User: The target is YhbY, a ribosome assembly RNA-binding protein from Bacillota: MITGKQRAYLRKMAHQLEPIFQIGKEGVTDAFIDGLNKALTKREILKVHILETAMLDTRDTCNYVAERLGAEPVQAIGNKFIIYRKSDEEKYRKIELPRK
The starting design is a 69-residue minibinder: DEIIEKIYDEIIDILEEILQELEDIINFIEKEIQNNPGDSEELREILKILYQIYERVFEFMLAVVEANQ

Modelled complex:
């Protein structure tokens, strides 16, 4: 569980991100989770776009996806959400959270 | 100075809670608009105001974070 200070830092870093993943009519599939897991390992923070045709609640979907991935939910507004997970691979670790 | 850092952390925590509440209100209104698109003009105006408030709170949070460094 990240602190408010840490979440604020992550919001700052993610402010200008463009989504590189989308959730469509098929919803949150196992294939989507697998692809997002690999991307999180390399990028550590991602923005996801929920298409209107998915008919999904943004907050609930963000929390569900984050739980499936062992990631932290950062922001869930409109049709987009942001999640964070520290990479297990040292070469991809670029985000250093402020201390508690 | 440890007290000052703790005060900034508390302010950040409050601002983070406000941002999350605004997100939930915005998302609720967007869902209501989606459910009733033909009768949503007033909700759309409220939504514009809420996004403006959200952006102002977000900018203030960033300023507090920067001041704490």
């Amino acid at each position: 569980m990240i602190t408010g200070k840490q979440r604020a830092y992550l919001r700052k870093m993610a402010h200008q991100l463009e989504p590189i993943f989308q959730i469509g009519k098929e919803g949150v599939t196992d294939a989507f989770i697998d692809g997002l897991n690999k991307a999180l390992t390399k990028r550590e923070i991602l923005k996801v776009h929920i298409l209107e045709t998915a008919m999904l609640d943004t907050r609930d979907t963000c929390n569900y996806v984050a739980e499936r991935l062992g990631a932290e939910p950062v922001q869930a507004i409109g049709n987009k959400f942001i999640i964070y997970r520290k990479s297990d691979e040292e070469k991809y670790r670029k985000i250093e959270l402020p201390r508690k | 100075d440890e007290i000052i850092e703790k005060i900034y952390d508390e302010i950040i925590d409050i601002l983070e809670e406000i941002l999350q509440e605004l997100e939930d209100i915005i998302n609720f209104i967007e869902k209501e608009i989606q459910n009733n698109p033909g009768d949503s003009e007033e909700l759309r105006e409220i939504l514009k105001i809420l996004y403006q408030i959200y952006e102002r709170v977000f900018e203030f949070m960033l300023a507090v974070v920067e001041a704490n460094q």
How does it sit on the target?

Advisor: Every structure and binding outcome here is computed, not measured. The binder lays two helices against a largely positive surface. On its first helix, Glu5, Asp9, Glu16, Glu23 and Asp24 form salt bridges with the target's Lys5, Arg11 and Arg59. On its second, Tyr51 and Tyr54 cover target Ile77, on a strand, while Phe58, Met61 and Leu62 rest along the target helix running through Ala8 to His15. This is our working design until a mutant improves on it.

User: Binder Tyr54 touches target Ile77 and hydrogen-bonds to Arg11 and Gln75. Tell me whether Tyr54 to Trp affects binding.

Advisor: It seems to: predicted binding improves, so Trp54 enters the working design. It gives up both hydrogen bonds and lies against target Gln75 and Ile77. The broader ring probably covers this strand better.

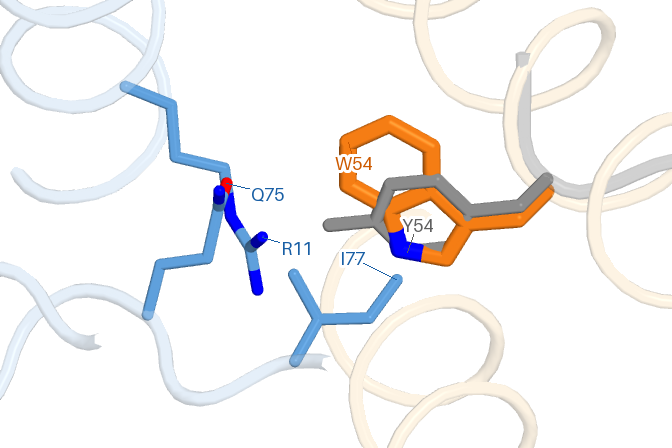
Tyr54 to Trp, with the old side chain gray, the new one orange, and target Arg11, Gln75 and Ile77 blue. Dashes in these pictures mark polar contacts in a single prediction; the discussion ignores those that don't recur across predictions.

User: Binder Ile26 contacts target Ile77, Glu30 grazes target Gly78, and Leu62 meets target Lys12. Classify the mutant combining Ile26 to Asn, Glu30 to Arg and Leu62 to Phe as affinity-enhancing, affinity-reducing or neutral.

Advisor: Strongly affinity-reducing, by prediction. Asn26 and Phe62 keep the same partners, while Arg30 pairs with target Glu52 and bonds to the Gly78 backbone. Placing polar Asn against hydrophobic Ile77 may outweigh those gains, though no substitution is isolated.

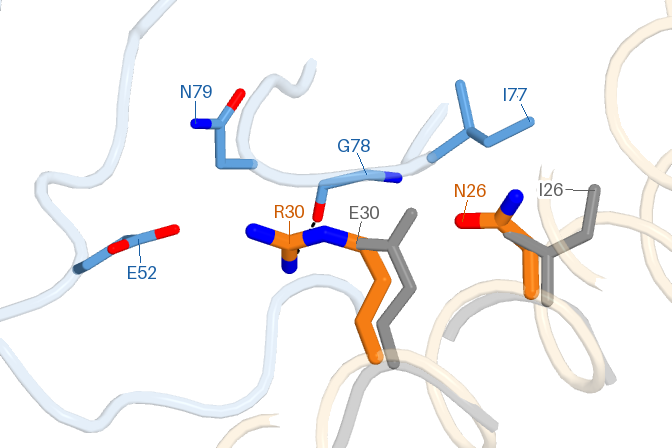
Glu30 to Arg and Ile26 to Asn, with target Glu52, Ile77 and Gly78.

User: Binder Glu16 forms a salt bridge with target Arg11, bonds to the Ala8 backbone and touches Gly4 and Arg7. What does Glu16 to Lys do?

Advisor: It greatly weakens predicted binding, and no reliable bound arrangement emerges. The target's arginines probably repel the lysine.

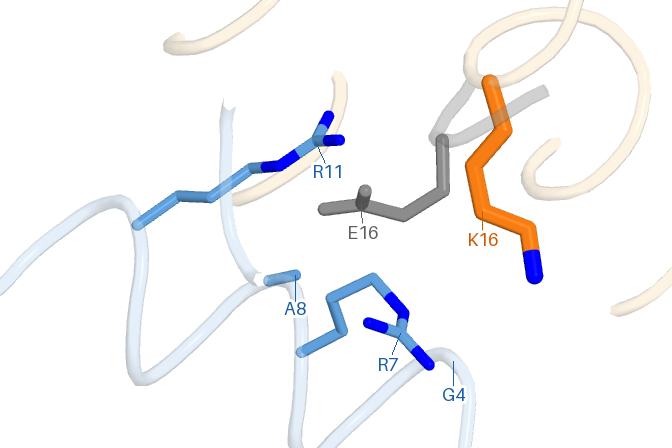
Glu16 to Lys, with target Gly4, Arg7, Ala8 and Arg11.

User: Binder Gln20 has a backbone hydrogen bond with target Arg59, Glu23 bridges target Arg11 and Arg59, and Gln34 touches target Glu52. Do Gln20 to Asp, Glu23 to Leu and Gln34 to Asn together strengthen the hold?

Advisor: No, modelled binding gets much weaker, and the binder cannot be placed with confidence. Losing Glu23's two salt bridges is a plausible cause, but the other substitutions may contribute.

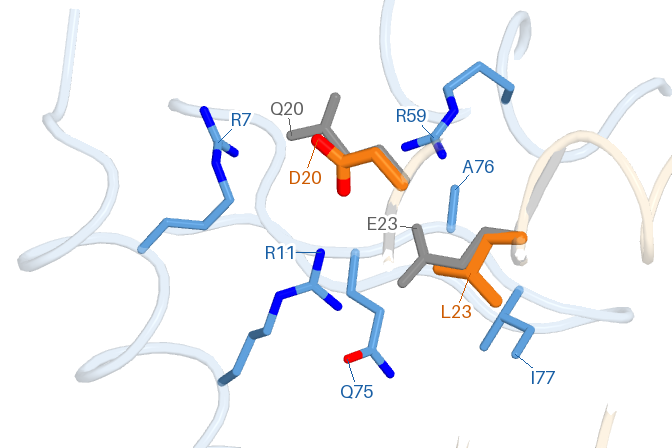
Glu23 to Leu and Gln20 to Asp, laid onto the earlier pose, with target Arg11, Arg59 and Ile77.

User: Binder Ile12 skims target Gly4, Lys5 and Ala8, Gln20 has that backbone bond, and Ser40 has no lasting contact. With Ile12 to Val, Gln20 to Met and Ser40 to Ala, should the binder keep, gain or lose binding?

Advisor: It is expected to gain, and all three join the working design. Their contacts are essentially unchanged and don't explain why. Met and Ala both favor helices, which might help.

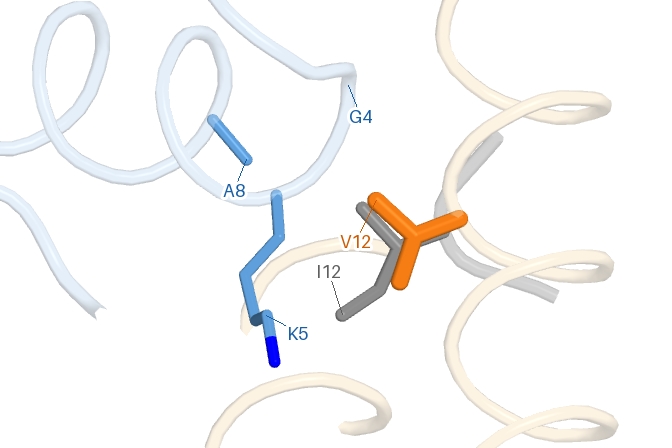
Ile12 to Val, with target Gly4, Lys5 and Ala8.

User: Binder Glu30 only grazes target Gly78. Tell me whether Glu30 to Lys affects binding.

Advisor: It doesn't appear to in the prediction, so Glu30 stays. Lys settles against Gly78, but charge seems to matter little at this position.

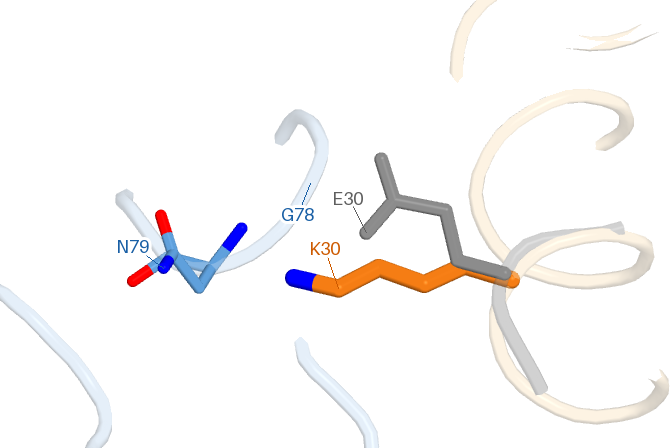
Glu30 to Lys, with target Gly78 and Asn79.

User: Binder Leu19 rests against target Arg11. How would you classify Leu19 to Gln?

Advisor: As sharply reducing computed affinity. Gln still touches Arg11, and contacts appear elsewhere, including a salt bridge from binder Lys31 to target Asp57. A polar amide is probably a poorer partner than leucine for the arginine's hydrocarbon stem.

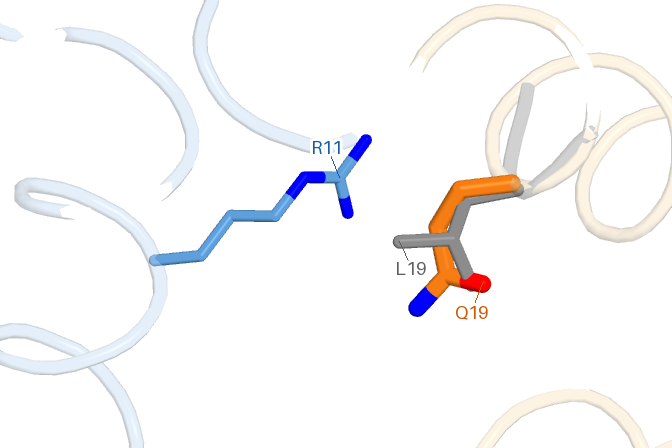
Leu19 to Gln, with target Arg11.

User: Binder Asp13 hydrogen-bonds to the backbone of target Gly4. What does Asp13 to Lys do?

Advisor: It weakens predicted binding severely. Lys finds no stable partner, and binder Glu23 slips off target Ala76. Lysine cannot accept a hydrogen bond, and its charge likely suits this positive patch poorly.

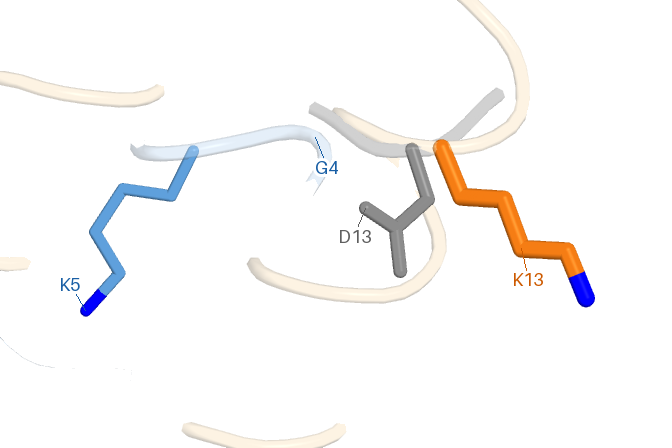
Asp13 to Lys, with target Gly4 and Lys5.

User: Binder Asp24 pairs with target Arg59, Glu66 pairs with target Lys12, and Asn68 brushes target Lys5. Do Asp24 to Ser, Glu66 to Asp and Asn68 to Trp tighten the hold?

Advisor: No, modelled binding gets far weaker. Asp66 keeps its salt bridge and Trp68 leans on target Lys5, but Ser24 hardly reaches Arg59, and binder Asp13 loses its bond. The missing Arg59 salt bridge is one suspect among these changes.

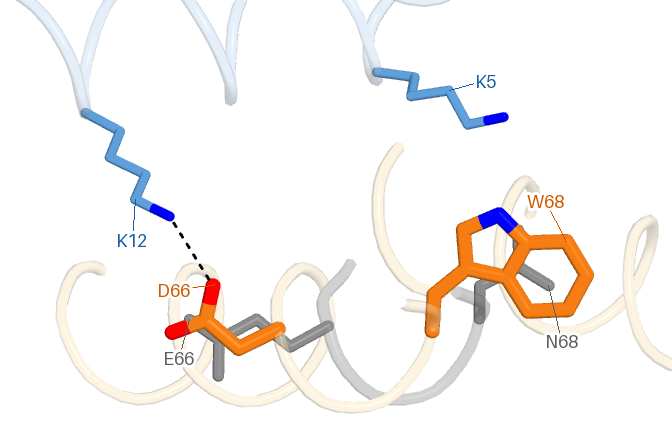
Glu66 to Asp and Asn68 to Trp, with target Lys5 and Lys12.

User: Binder Leu19 meets target Arg11, Met20 has the backbone bond with target Arg59, and Trp54 covers target Gln75 and Ile77. Is a mutant with Leu19 to Phe, Met20 to Phe and Trp54 to Phe expected to keep, gain or lose binding?

Advisor: It is expected to lose binding. Phe19 stays on target Arg11 and Phe20 adds packing against target Arg7 and Arg59, but Phe54 no longer reaches Gln75. Binder Asp13, Glu16 and Glu66 each lose a polar contact, suggesting the rings together shift the fit.

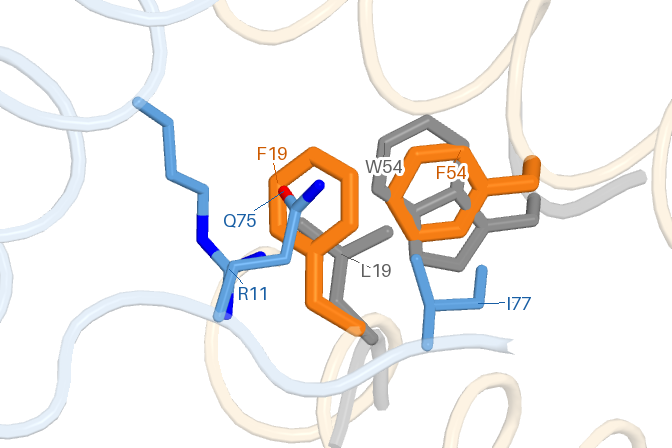
Trp54 to Phe and Leu19 to Phe, with target Arg11, Gln75 and Ile77.

User: Binder Glu16 now forms salt bridges with both target Arg7 and Arg11. Tell me whether Glu16 to Gln affects binding.

Advisor: It seems to: predicted binding weakens greatly. Gln hydrogen-bonds to target Arg11 and the Gly4 backbone, but both salt bridges vanish. Since Gln is about the size of Glu, this and the Lys mutant point to the negative charge as what matters.

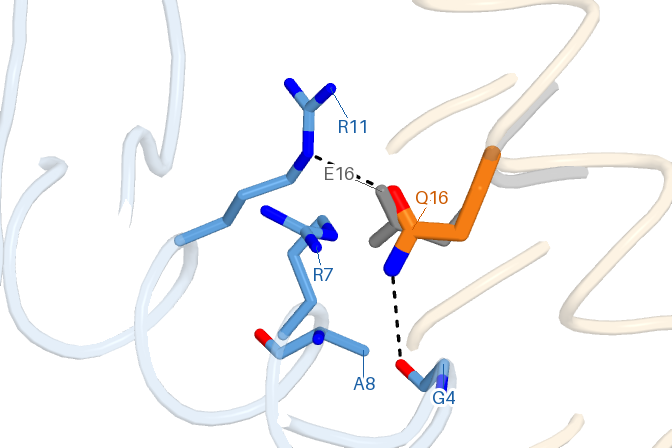
Glu16 to Gln, with target Gly4, Arg7, Ala8 and Arg11.

User: Binder Glu5 pairs with target Lys5, Leu19 meets target Arg11, and Asn27 bonds to the target backbone at Ala76 and Gly78. Classify Glu5 to Asp with Leu19 to Phe and Asn27 to Ser.

Advisor: Predicted to be strongly affinity-reducing. Phe19 keeps its contact, but Asp5 loses the salt bridge and Ser27 merely brushes target Asp57. Both shorter side chains probably fall short of their partners, though the blame cannot be apportioned.

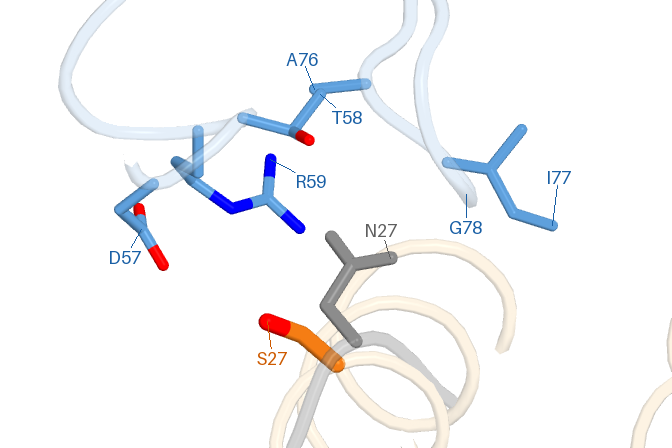
Asn27 to Ser, with target Asp57, Ala76, Ile77 and Gly78.

User: What does Leu19 to Glu do, where the binder lies against target Arg11?

Advisor: It weakens computed binding drastically, leaving no dependable placement. An acid beside arginine looks attractive, but it likely sacrifices nonpolar packing and crowds the binder's own Glu16 and Glu23 with like charge.

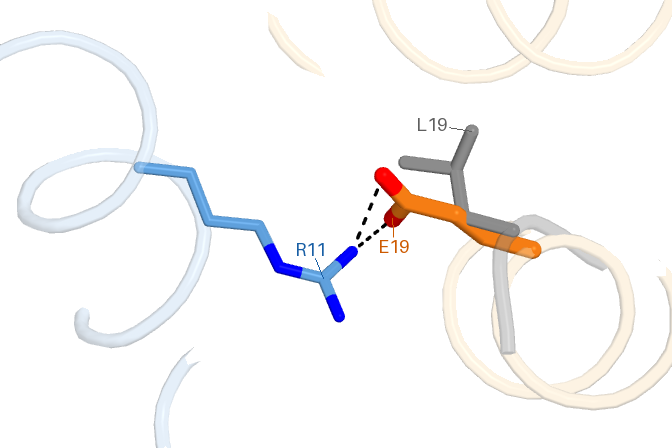
Leu19 to Glu, with target Arg11.

User: At that same contact with target Arg11, does Leu19 to Tyr strengthen the hold?

Advisor: No, predicted binding gets much weaker. Tyr touches Arg11 and adds a hydrogen bond to target Gln75, but binder Asp9 and Asp13 lose their links to target Lys5 and Gly4. The bulky ring may nudge the helix out of position.

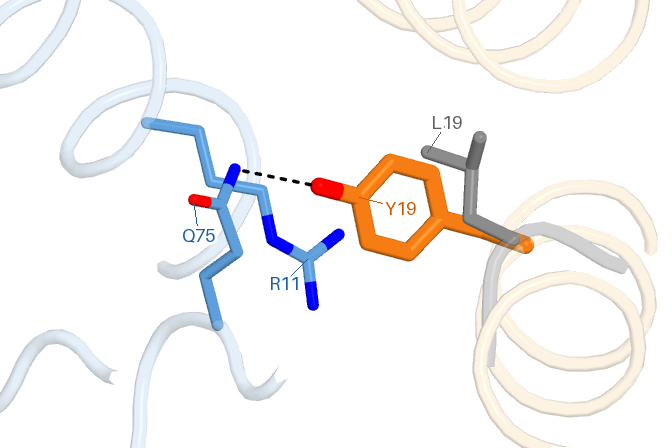
Leu19 to Tyr, with target Arg11 and Gln75.

User: Binder Asp9 pairs with target Lys5, Gln34 hydrogen-bonds to target Glu52, and Leu62 touches target Lys12. With Asp9 to Asn, Gln34 to Glu and Leu62 to Met, is binding kept, gained or lost?

Advisor: A loss is expected. Met62 reaches target Ala8 as well as Lys12, but Asn9 gives up the salt bridge and Glu34 puts a negative charge beside Glu52. Either electrostatic change could be responsible.

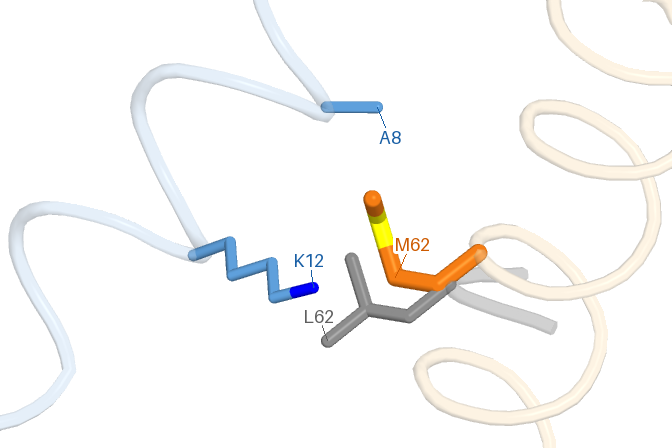
Leu62 to Met, with target Ala8 and Lys12.

User: Tell me whether Glu30 to Ala, where the binder skims target Gly78, affects binding.

Advisor: It doesn't appear to; modelled binding holds steady and the working design is unchanged. Ala makes no lasting contact, suggesting Glu30 contributes little.

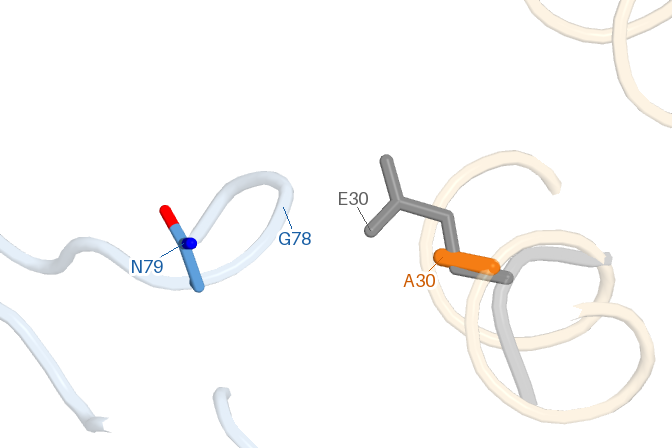
Glu30 to Ala, with target Gly78 and Asn79.

User: Binder Asn27 bonds to the target backbone at Ala76 and Gly78, Tyr51 covers target Ile77, and Asn68 brushes target Lys5. Classify Asn27 to Phe with Tyr51 to Leu and Asn68 to Gln.

Advisor: Heavily affinity-reducing, as modelled. Leu51 stays on Ile77, Gln68 has no steady partner, and Phe27 lies on target Asp57, Arg59 and Asp60. Binder Met20 and Glu23 lose their bonds to Arg59. The ring may disrupt that network, though it isn't tested alone.

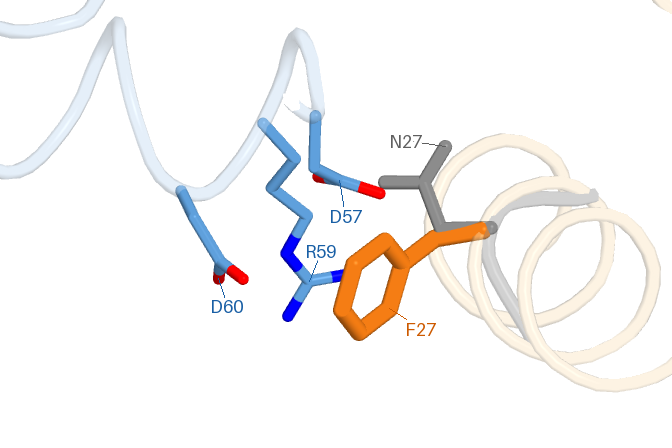
Asn27 to Phe, the old binder laid onto the new pose, with target Asp57, Arg59 and Asp60.

User: What does Asp13 to Ser do, at the binder's hydrogen bond to target Gly4?

Advisor: It greatly weakens predicted binding. Ser makes no stable contact. Since a neutral residue fares badly as Lys does, losing Asp's bond and charge is probably enough, even without repulsion.

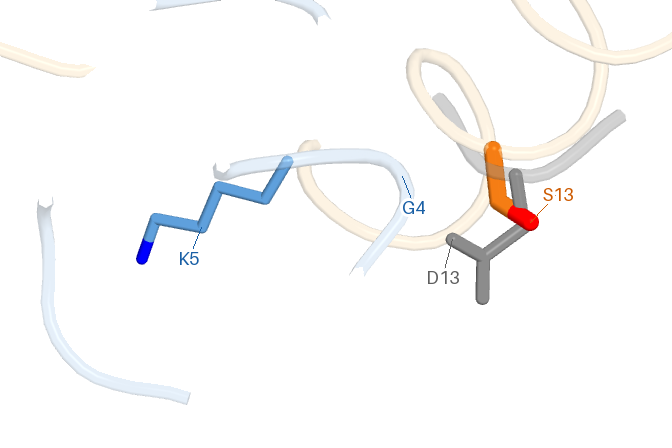
Asp13 to Ser, with target Gly4 and Lys5.

User: Binder Asn27 touches target Ile77 between its two backbone bonds. Does Asn27 to Met alone strengthen the hold?

Advisor: No, computed binding gets far weaker. Met moves to target Asp57 and Arg59, and a new bond from binder Tyr51 to target Gly78 doesn't compensate. The site appears to need Asn's amide, which can both donate and accept hydrogen bonds.

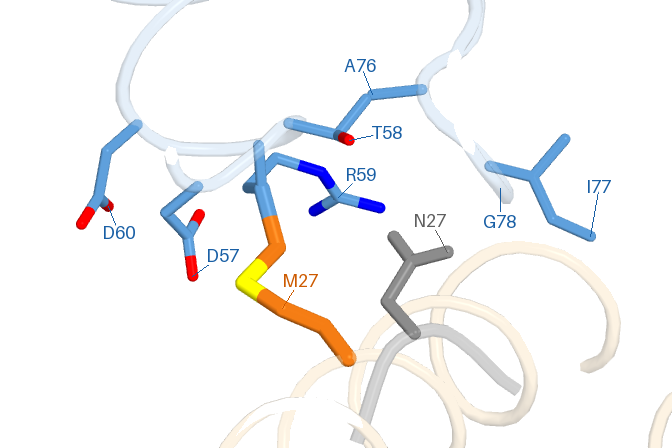
Asn27 to Met, with target Asp57, Arg59, Ala76 and Gly78.

User: Which design comes out best?

Advisor: The one carrying Ile12 to Val, Gln20 to Met, Ser40 to Ala and Tyr54 to Trp: DEIIEKIYDEIVDILEEILMELEDIINFIEKEIQNNPGDAEELREILKILYQIWERVFEFMLAVVEANQ
It is predicted to bind far better than the start, with a confidently modelled interface.

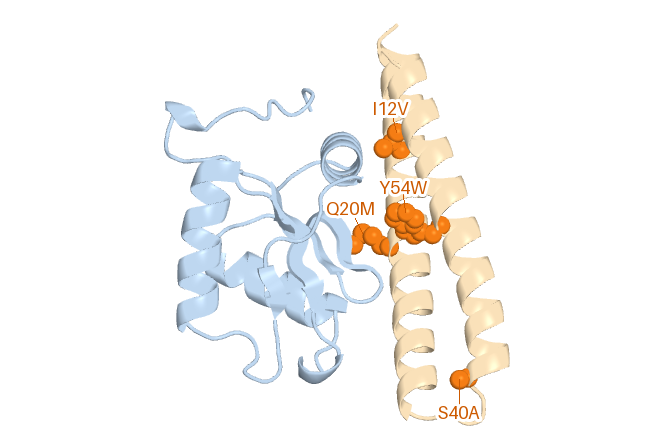
The final complex, target pale blue and binder pale orange, with side chains that differ from the start as orange spheres.

User: What does this target want from a binder?

Advisor: The predictions favor an acidic first helix facing the target's Lys5, Arg7, Arg11 and Arg59. Single substitutions support four binder positions most clearly: Glu16 for charge, Asp13 and Asn27 for hydrogen bonds to the target backbone, and Leu19 for compact, nonpolar packing on target Arg11. Binder Glu5, Asp9, Glu23 and Asp24 also look valuable, though that evidence comes from combined substitutions.

Around target Ile77, the predictions favor hydrophobic cover from binder Ile26, Tyr51 and Trp54, with Trp preferred over Tyr at 54. Binder position 30 tolerates Lys or Ala. They argue against neutralizing or reversing the central acids, putting polar or aromatic residues at 19, and trading Asn27's hydrogen bonds for hydrophobic bulk.